The target is a replicase from Bacillota.

Target sequence: MGMDIYVGARGSGKTATLIKKSAETGAYILVATKFQAHAVYKQAKEMEYDIPFPLTVSEFFTRDKYFDNSYMKDHGLLIDELRSVLDIAFCGIPIHGATLNLDSLTDIKYLNPDERVSAVDESEQE

Starting nanobody, numbered sequentially along the chain: DVQLVESGGGLVQPGGSLRLSCAASESTISSYTMAWYRQGPGEQRELVAVIWIDGDTFYADSVKGRFTISRDNAKNMVYLLMSNLRPEDTAVYYCNRQGGPPWGQGTQVTVSS

Predicted complex (target, then binder):
């Protein structure tokens, strides 16, 4: 099964969407900083959802044994603020671009979509 | 098969102190962020304190300055030292790695005169 990607402006409900999925599945939300971990958990509490306490990127890299942890493999990850996570993961080295293989995705979902942008960007690359 | 066992709860008078303990039976907890939660009668479970792998801590505003979370990785233990206890601290207290399910049975703290 592929990965869902959620795209939207600030305040579009991206984090709330991940909180709902975390509560449903037990997946951990992975965030860049401890401040963000607490903020996501507080938002989940305000929404009355019970989620695992979010992981930080630093914790993840400190833990060589995560790949041996069956709980993590069974429940998986949801990444909030992907660019911020990548920035921490790569020590602030500038990331100038990326590609995604559509075969590896279940869906790309645009939240509170602006006008017509959501459907056009992928077709323009042809 | 990780099980976390909370202990150290009891009945205490307002202003009193208790130290809660959390023991892991199998897995080393040094590889995990650990947290204490509590759930009062008819209330939702709420975060009390977090201790990260690197030893940094975070406390809910309601307990800041009164409670101290700590860990002893050699003994595979997490502690919650509760001071200046108030009746509103009455709850079942839960210890959990990374703050998620499954939850144990917890340990009851009752603050009452």
């Amino acid at each position: 099964m592929g990965m869902d990607i959620y795209v939207g402006a600030r305040g579009s409900g991206k984090t709330a969407t991940l909180i709902k999925k975390s509560a449903e599945t037990g997946a951990y939300i992975l965030v860049a900083t401890k401040f963000q971990a607490h903020a996501v958990y507080k938002q989940a509490k305000e929404m009355e959802y019970d989620i695992p306490f979010p992981l930080t990127v630093s914790e993840f890299f400190t833990r060589d044994k995560y790949f041996d942890n069956s709980y993590m493999k069974d429940h998986g990850l949801l990444i909030d603020e992907l660019r911020s996570v990548l920035d921490i993961a790569f020590c602030g080295i500038p990331i100038h671009g990326a590609t995604l293989n559509l075969d590896s995705l279940t869906d790309i979902k645009y939240l509170n979509p602006d006008e017509r942008v959501s459907a056009v960007d992928e077709s323009e690359q042809e | 098969d990780v099980q976390l066992v909370e202990s150290g709860g009891g009945l205490v008078q307002p202003g009193g102190s208790l130290r809660l303990s959390c023991a892991a039976s199998e897995s080393t907890i040094s590889s995990y962020t650990m947290a204490w939660y509590r759930q009062g009668p008819g209330e939702q479970r709420e975060l009390v304190a977090v201790i990260w792998i690197d030893g940094d801590t975070f406390y809910a505003d309601s307990v800041k300055g009164r409670f101290t979370i700590s860990r002893d990785n050699a003994k595979n233990m997490v502690y919650l030292l509760m001071s200046n206890l108030r009746p509103e601290d009455t709850a079942v207290y839960y210890c959990n790695r990374q703050g998620g399910p499954p939850w144990g049975q917890g340990t009851q703290v009752t603050v009452s005169s």

Every structure and binding outcome here comes from computer prediction, and none has been measured.

## Step 1: Proline and leucine

What do Y32P and W52L do to the starting design, our first reference? The nanobody's Tyr32, in CDR1, rests against target Arg63, while its Trp52, in CDR2, lies against target Lys34, Phe53 and Glu59.

Result: Computed binding goes down, and the variant has no reliable placement on the target. Removing two aromatic rings probably costs contact surface, and proline may also constrain the loop.

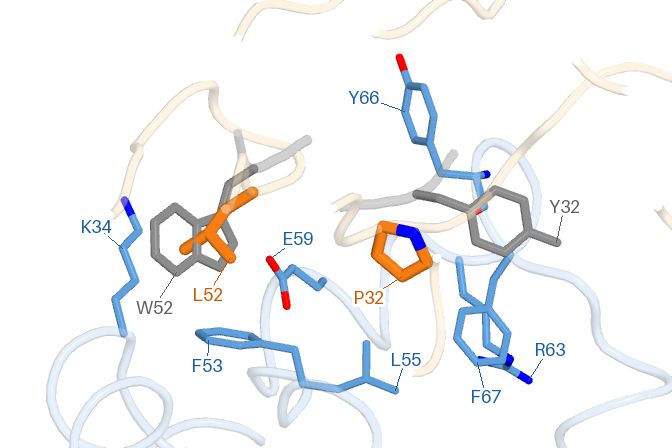
Y32P and W52L near target Lys34, Phe53, Glu59 and Arg63, with old side chains in gray, new ones in orange and target residues in blue. The close-ups each come from a single predicted structure, whose polar contacts are dashed; the description keeps to bonds found in a majority of the models.

## Step 2: Trading aromatic rings

How does the combination of S31D, Y32W and W52Y fare? In CDR1, Ser31 grazes the target's Arg63 and Tyr32 leans on it; Trp52 meets target Lys34, Phe53 and Glu59.

Result: Computed binding is essentially unchanged, so the reference stays. Tyr52 hydrogen-bonds to target His38, and Trp32 reaches target Phe67. However, Asp31 sits by the target's like-charged Asp64, and the nanobody's Val50 loses target Phe53. Gains and losses may cancel.

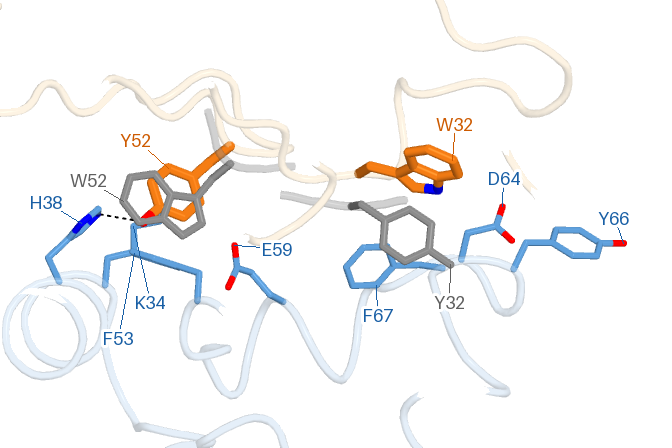
W52Y and Y32W with target Lys34, His38, Asp64 and Phe67.

## Step 3: Neighbors in CDR2

What if W52Y is paired with I53T? The nanobody's Trp52 and Ile53 both touch target Glu59, with Trp52 also covering target Lys34 and Phe53.

Result: The variant outperforms the reference in silico by a wide margin and becomes the new reference. Tyr52 nestles among target Lys34, His38 and Glu59, hydrogen-bonding to the histidine, while Thr53 makes no lasting contact. The nanobody shifts, bringing its Phe58 against target Tyr41 and its Gln98 against target Phe53, with a hydrogen bond to that residue's backbone. Tyrosine's hydroxyl plausibly suits this polar patch, but W52Y also appeared in step 2, so the credit belongs to the pair.

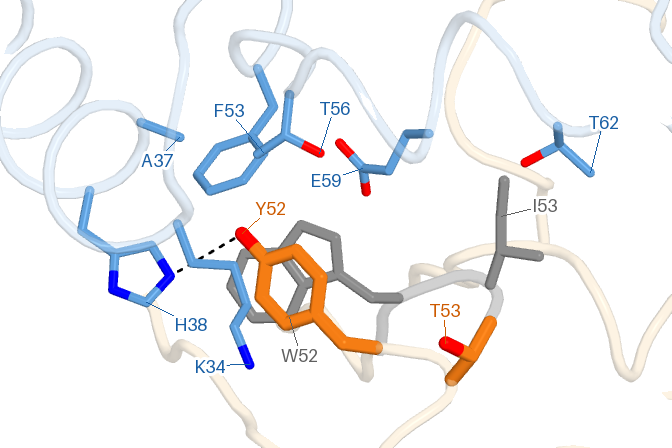
W52Y and I53T with target Lys34, His38, Phe53 and Glu59.

## Step 4: Threonine and proline

What follows from D54T and Q98P? Asp54 in CDR2 forms a salt bridge with target Lys34. Gln98 in CDR3 hydrogen-bonds to the backbone of target Phe53 and Pro54, and touches target Phe53 and Leu55.

Result: Computed binding drops sharply, and no dependable complex emerges. Threonine lacks the charge for a salt bridge and proline cannot donate hydrogen bonds, so either could be responsible.

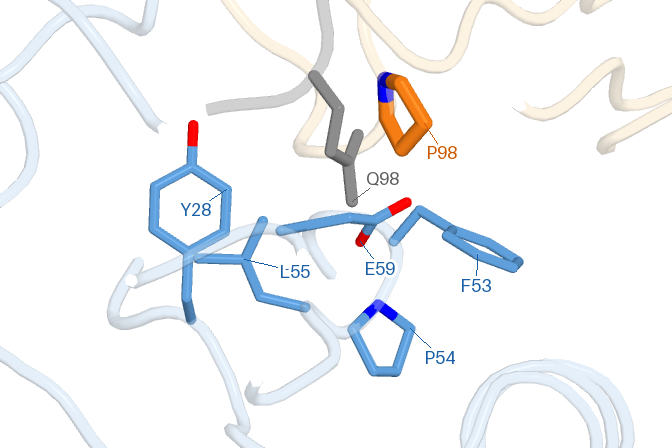
Q98P beside target Phe53, Pro54 and Leu55.

## Step 5: Positions 31 and 97

What is the effect of S31N with R97T? Ser31 only brushes target Thr62, whereas Arg97 in CDR3 lies against target Phe67.

Result: This pair underperforms in silico. Asn31 remains peripheral, and Thr97 makes a backbone hydrogen bond to target Arg63. The framework gains polar links to target Tyr41 and Lys42, but Phe58 leaves target Tyr41, and Gln98 loses target Leu55 and its bond to target Phe53. The new links apparently fail to compensate.

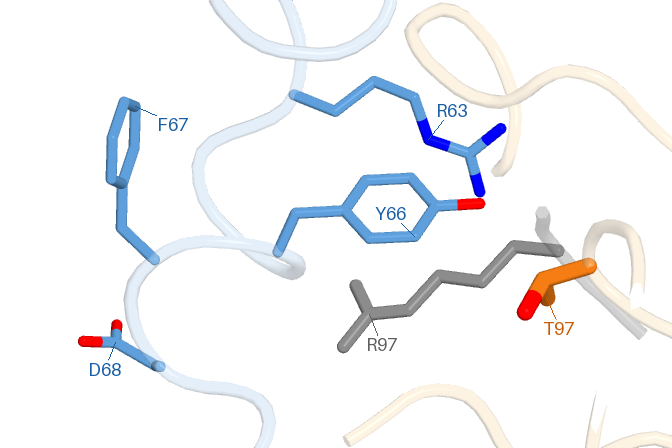
R97T with target Arg63, Tyr66 and Phe67.

## Step 6: Around the target's Lys34

What happens with Y52L, D54S and D56S together? All three CDR2 residues engage target Lys34, the aspartates through salt bridges. Tyr52 also contacts target His38 and Glu59.

Result: Computed binding falls steeply, leaving the binding mode unresolved. The lysine loses both its acidic partners and its neighboring ring, a likely explanation that cannot be narrowed to one mutation.

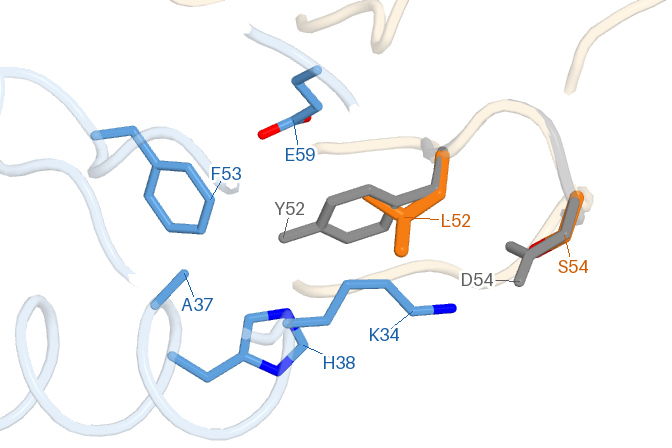
Y52L and D54S, overlaid on the reference pose, near target Lys34, His38 and Glu59.

## Step 7: Three aromatic positions

How do Y32D, Y52S and F58L play out? In the reference, Tyr32 touches target Phe67 and Tyr52 bonds to target His38. Phe58, in CDR2, sits among target His38, Tyr41, Lys42 and Phe53.

Result: The variant badly underperforms in silico and cannot be placed with confidence. Each replacement is smaller than the ring it removes, which probably leaves gaps across the interface.

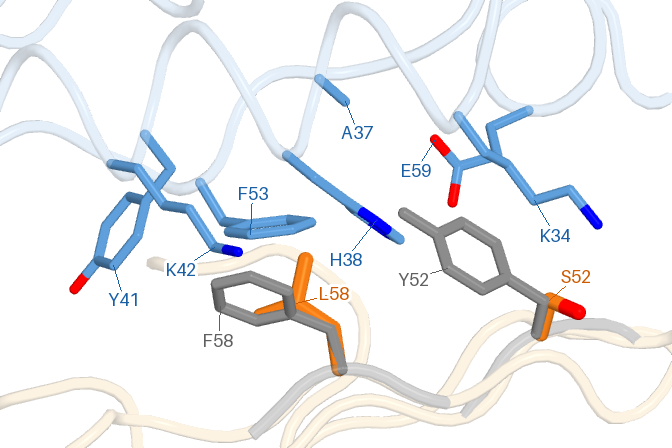
F58L and Y52S, overlaid on the reference pose, with target His38, Tyr41, Lys42 and Phe53.

## Step 8: Aspartate and asparagine

What comes of Y52D and Q98N? Tyr52 lies between target Lys34, His38 and Glu59, and Gln98 reaches the backbone of target Phe53 and Pro54.

Result: Computed binding goes far down, with no trustworthy pose. Aspartate could attract the target's Lys34 but might also repel its Glu59. Asparagine keeps glutamine's amide, though perhaps on too short a stalk.

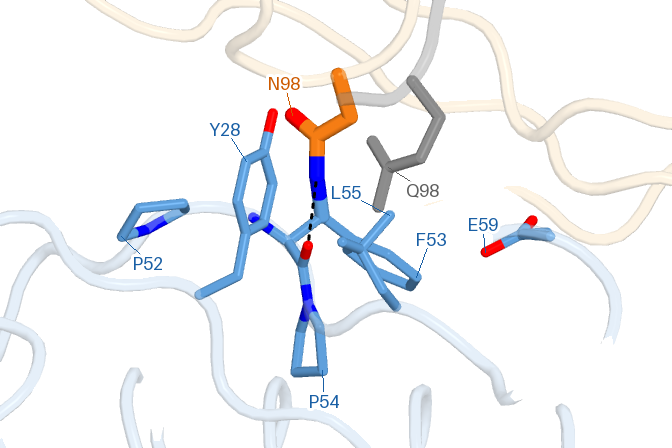
Q98N near target Phe53, Pro54 and Leu55.

## Step 9: Tryptophan and isoleucine

What changes with Y32W and F58I? Tyr32 rests on target Phe67, while Phe58 spans target His38, Tyr41, Lys42 and Phe53.

Result: The reference comes out far ahead in silico. In a shifted pose, Trp32 finds no steady partner and Ile58 retains only target His38, to which Tyr52 no longer hydrogen-bonds. A new salt bridge joins the nanobody's Asp61 to target Lys42, but branched isoleucine seems a poor substitute for a flat ring.

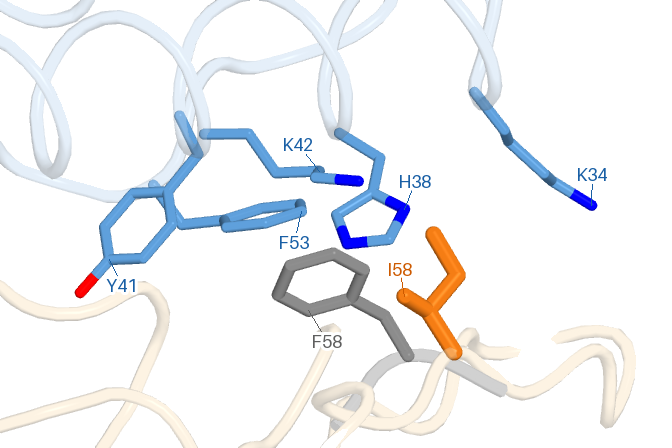
F58I with target His38, Tyr41, Lys42 and Phe53.

## Step 10: Phenylalanine and serine

Where do Y32F and F58S lead? Tyr32 contacts target Phe67, and Phe58 adjoins the target helix carrying His38, Tyr41 and Lys42.

Result: Computed binding suffers a large drop, and the model settles on no convincing arrangement. Y32F removes just a hydroxyl while F58S removes a whole ring, making the latter the likelier cause, though neither is tested alone.

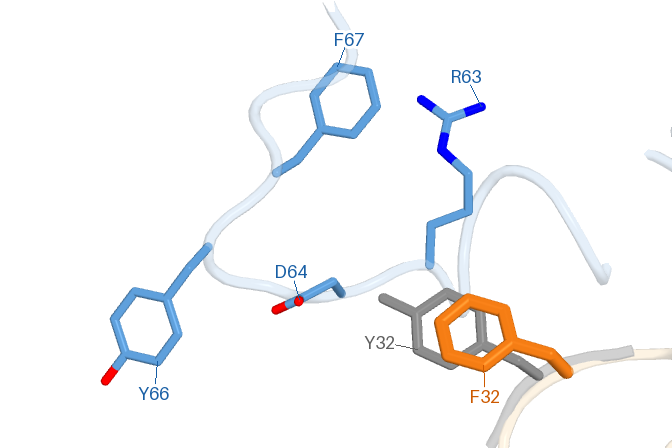
Y32F near target Arg63, Asp64, Tyr66 and Phe67.

## Step 11: A mutation in each loop

How does the nanobody respond to T28S, F58L and G99D? Its Thr28 has no regular target contact, Phe58 sits against target His38, Tyr41, Lys42 and Phe53, and Gly99 skims target Tyr28, Leu55, Tyr71 and Met72.

Result: It underperforms heavily in silico, and its position becomes uncertain. Besides the ring lost at 58, Asp99 may push a charge into largely hydrophobic surroundings.

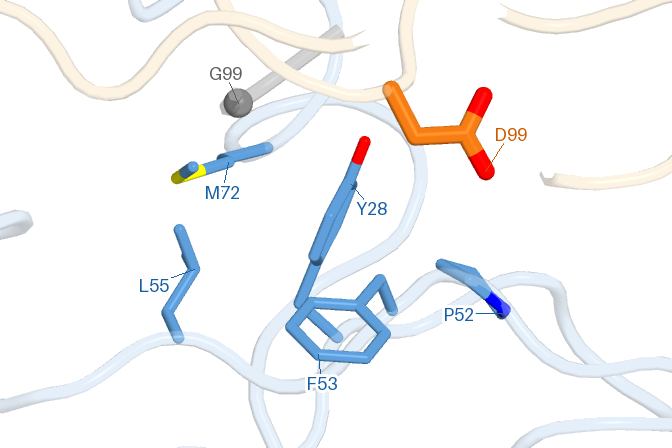
G99D, overlaid on the reference pose, near target Tyr28, Leu55 and Met72.

## Step 12: Arginine, valine and alanine

What do Y52R, D56V and P101A bring? Tyr52 and Asp56 both contact target Lys34, and Pro101 in CDR3 leans on target Tyr71.

Result: Computed binding is much lower, with no credible docking. Adding a positive charge and removing a negative one beside the target's lysine is probably unfavorable, and alanine offers the target's Tyr71 less surface.

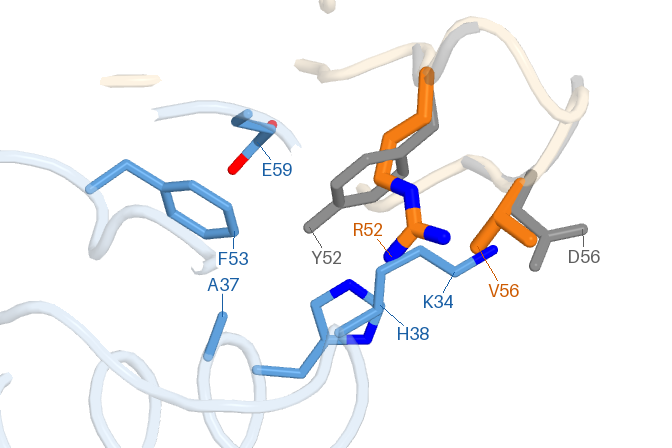
Y52R and D56V, overlaid on the reference pose, with target Lys34, His38 and Glu59.

## Step 13: Glutamine and tyrosine

What about T28Q with F58Y? The nanobody's Thr28 makes no consistent contact, while Phe58 touches target His38, Tyr41, Lys42 and Phe53.

Result: Computed binding goes down. Gln28 stays unengaged, the pose moves, and Tyr58 holds only target His38. Gln98 also loses its bond to the backbone of target Phe53. The site around position 58 may have little room for an added hydroxyl.

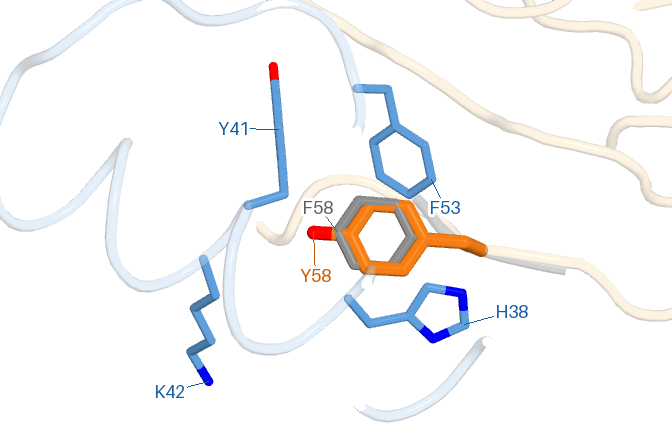
F58Y beside target His38, Tyr41, Lys42 and Phe53.

## Step 14: Positions 52, 97 and 100

How do Y52W, R97Y and G100N compare with the reference? Tyr52 hydrogen-bonds to target His38, Arg97 touches target Phe67, and Gly100 in CDR3 makes a backbone hydrogen bond to target Tyr28.

Result: They fall far short in silico. Trp52 bonds to target Glu59 instead of His38, Tyr97 merely grazes target Tyr28, and Asn100 lies against target Tyr28 and Tyr71. Gln98 turns from target Phe53 and Leu55 to Glu59. With contacts both made and broken, the cause is unclear.

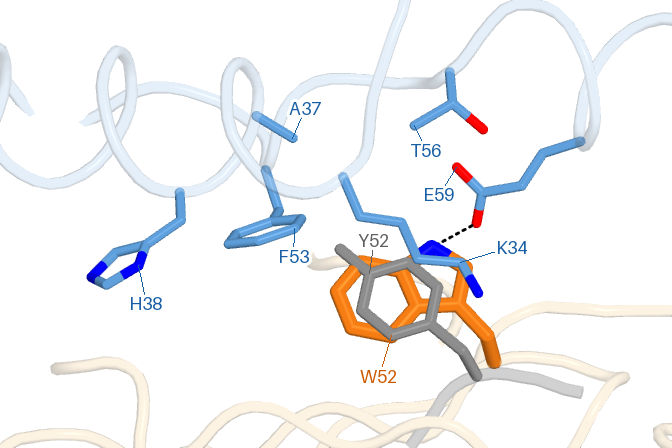
Y52W with target Lys34, His38, Phe53 and Glu59.

## Step 15: Glutamate, leucine and valine

What is the outcome of F58E, Q98L and P101V? Phe58 and Gln98 both contact target Phe53, the glutamine also bonding to its backbone, and Pro101 meets target Tyr71.

Result: Computed binding plunges, and the predicted pose is unreliable. Swapping a contact ring for a charge and a hydrogen-bonding amide for a hydrocarbon plausibly mismatches both sites.

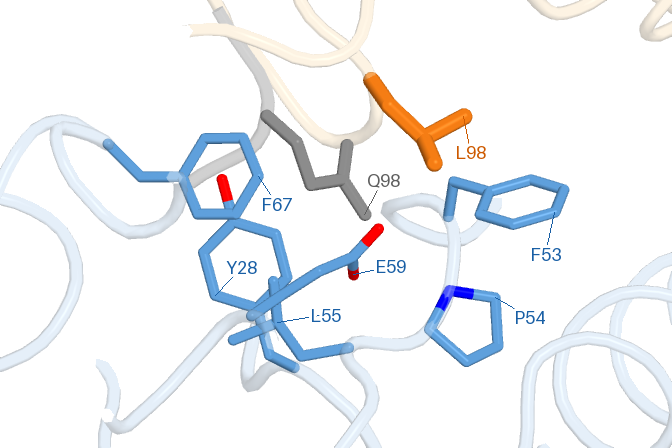
Q98L near target Phe53, Pro54 and Leu55.

## Step 16: Tryptophan and asparagine

What happens when Y52W accompanies D54N? Tyr52 bonds to target His38, and Asp54 pairs with target Lys34.

Result: The variant strongly underperforms in silico, without a well-defined complex. Trp52 allows a pose in the starting design, so neutralizing Asp54 may contribute, although asparagine preserves its shape.

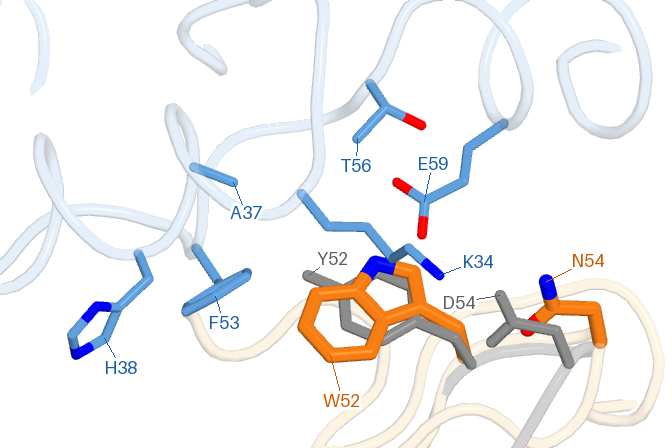
Y52W and D54N with target Lys34, His38 and Glu59.

## Step 17: Tryptophan and serine

What do Y32W and Q98S do together? Tyr32 sits against target Phe67, and Gln98 engages target Phe53, Pro54 and Leu55.

Result: Computed binding declines steeply. The nanobody repositions, with Trp32 only brushing target Phe67 and Ser98 bonding backbone to backbone with target Phe53. Phe58 loses target Tyr41 and Phe53, suggesting that mutations in other loops can unseat CDR2.

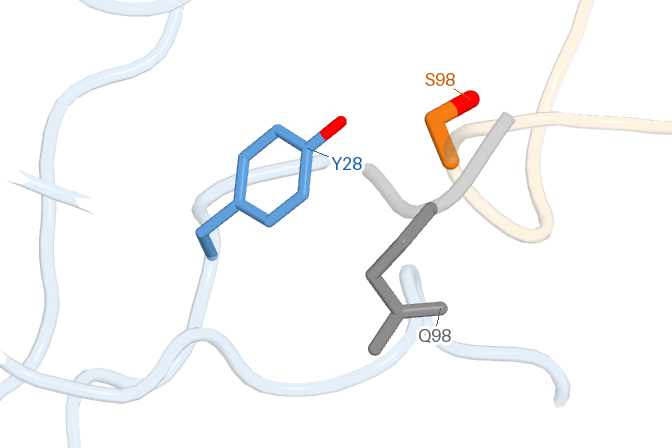
Q98S near target Tyr28, with the reference nanobody overlaid on the new pose.

## Step 18: Positions 31, 32 and 100

How does the set S31D, Y32W and G100L fare? Ser31 lightly touches target Thr62, Tyr32 rests on target Phe67, and Gly100 offers only a backbone hydrogen bond to target Tyr28.

Result: Computed binding goes up, and this variant becomes the reference. Leu100 settles among target Tyr28, Tyr66, Phe67, Tyr71 and Met72, with a backbone hydrogen bond to Tyr66. Trp32 bonds to target Asp64 and lies against Tyr66, while Asp31 stays marginal. Gln98 gives up target Phe53 and Leu55 for a backbone bond to target Tyr28. Filling a hydrophobic patch with leucine is a plausible explanation, but no variant isolates it.

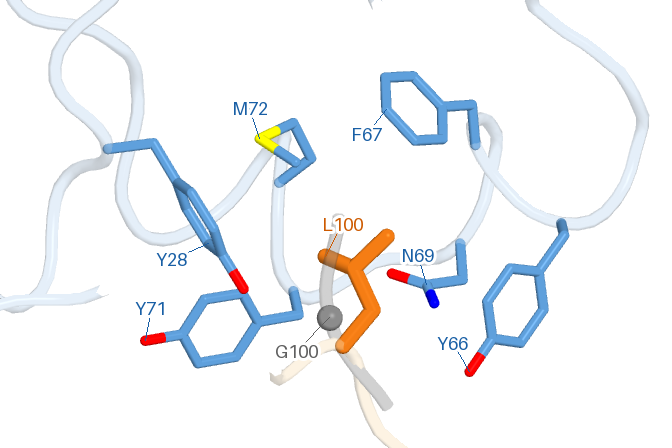
G100L among target Tyr28, Tyr66, Phe67, Tyr71 and Met72.

## What this target wants

The best design is the one from step 18, carrying S31D, Y32W, W52Y, I53T and G100L. It far outperforms the starting nanobody in silico, with moderate confidence in the predicted interface.

Final sequence: DVQLVESGGGLVQPGGSLRLSCAASESTISDWTMAWYRQGPGEQRELVAVIYTDGDTFYADSVKGRFTISRDNAKNMVYLLMSNLRPEDTAVYYCNRQGLPPWGQGTQVTVSS

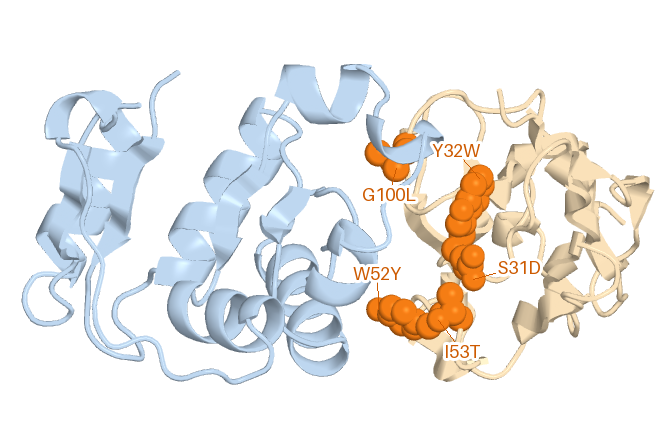
The final complex, with the target in pale blue, the nanobody in pale orange and the mutated side chains as orange spheres.

In CDR2, the predictions favor tyrosine at 52, bonding to target His38, in combination with Thr53. They favor aspartates at 54 and 56 to meet target Lys34, and phenylalanine at 58 against target His38, Tyr41, Lys42 and Phe53. The nanobody's Leu47 and Val50 add hydrophobic cover for target Phe53, while its Thr33 and Gln98 hydrogen-bond to target Glu59.

At the target's aromatic patch, the predictions favor leucine at 100, supported by Pro101, Trp32 and Arg97, which also forms a salt bridge with target Asp64. Trp32 appears to depend on context, since it features in unchanged and much poorer variants too.

The predictions disfavor non-aromatic residues at 52, loss of acidic charge near target Lys34, and every tested replacement of Phe58, Arg97 or Gln98. Because mutations always come in groups here, these preferences are inferred from recurring patterns.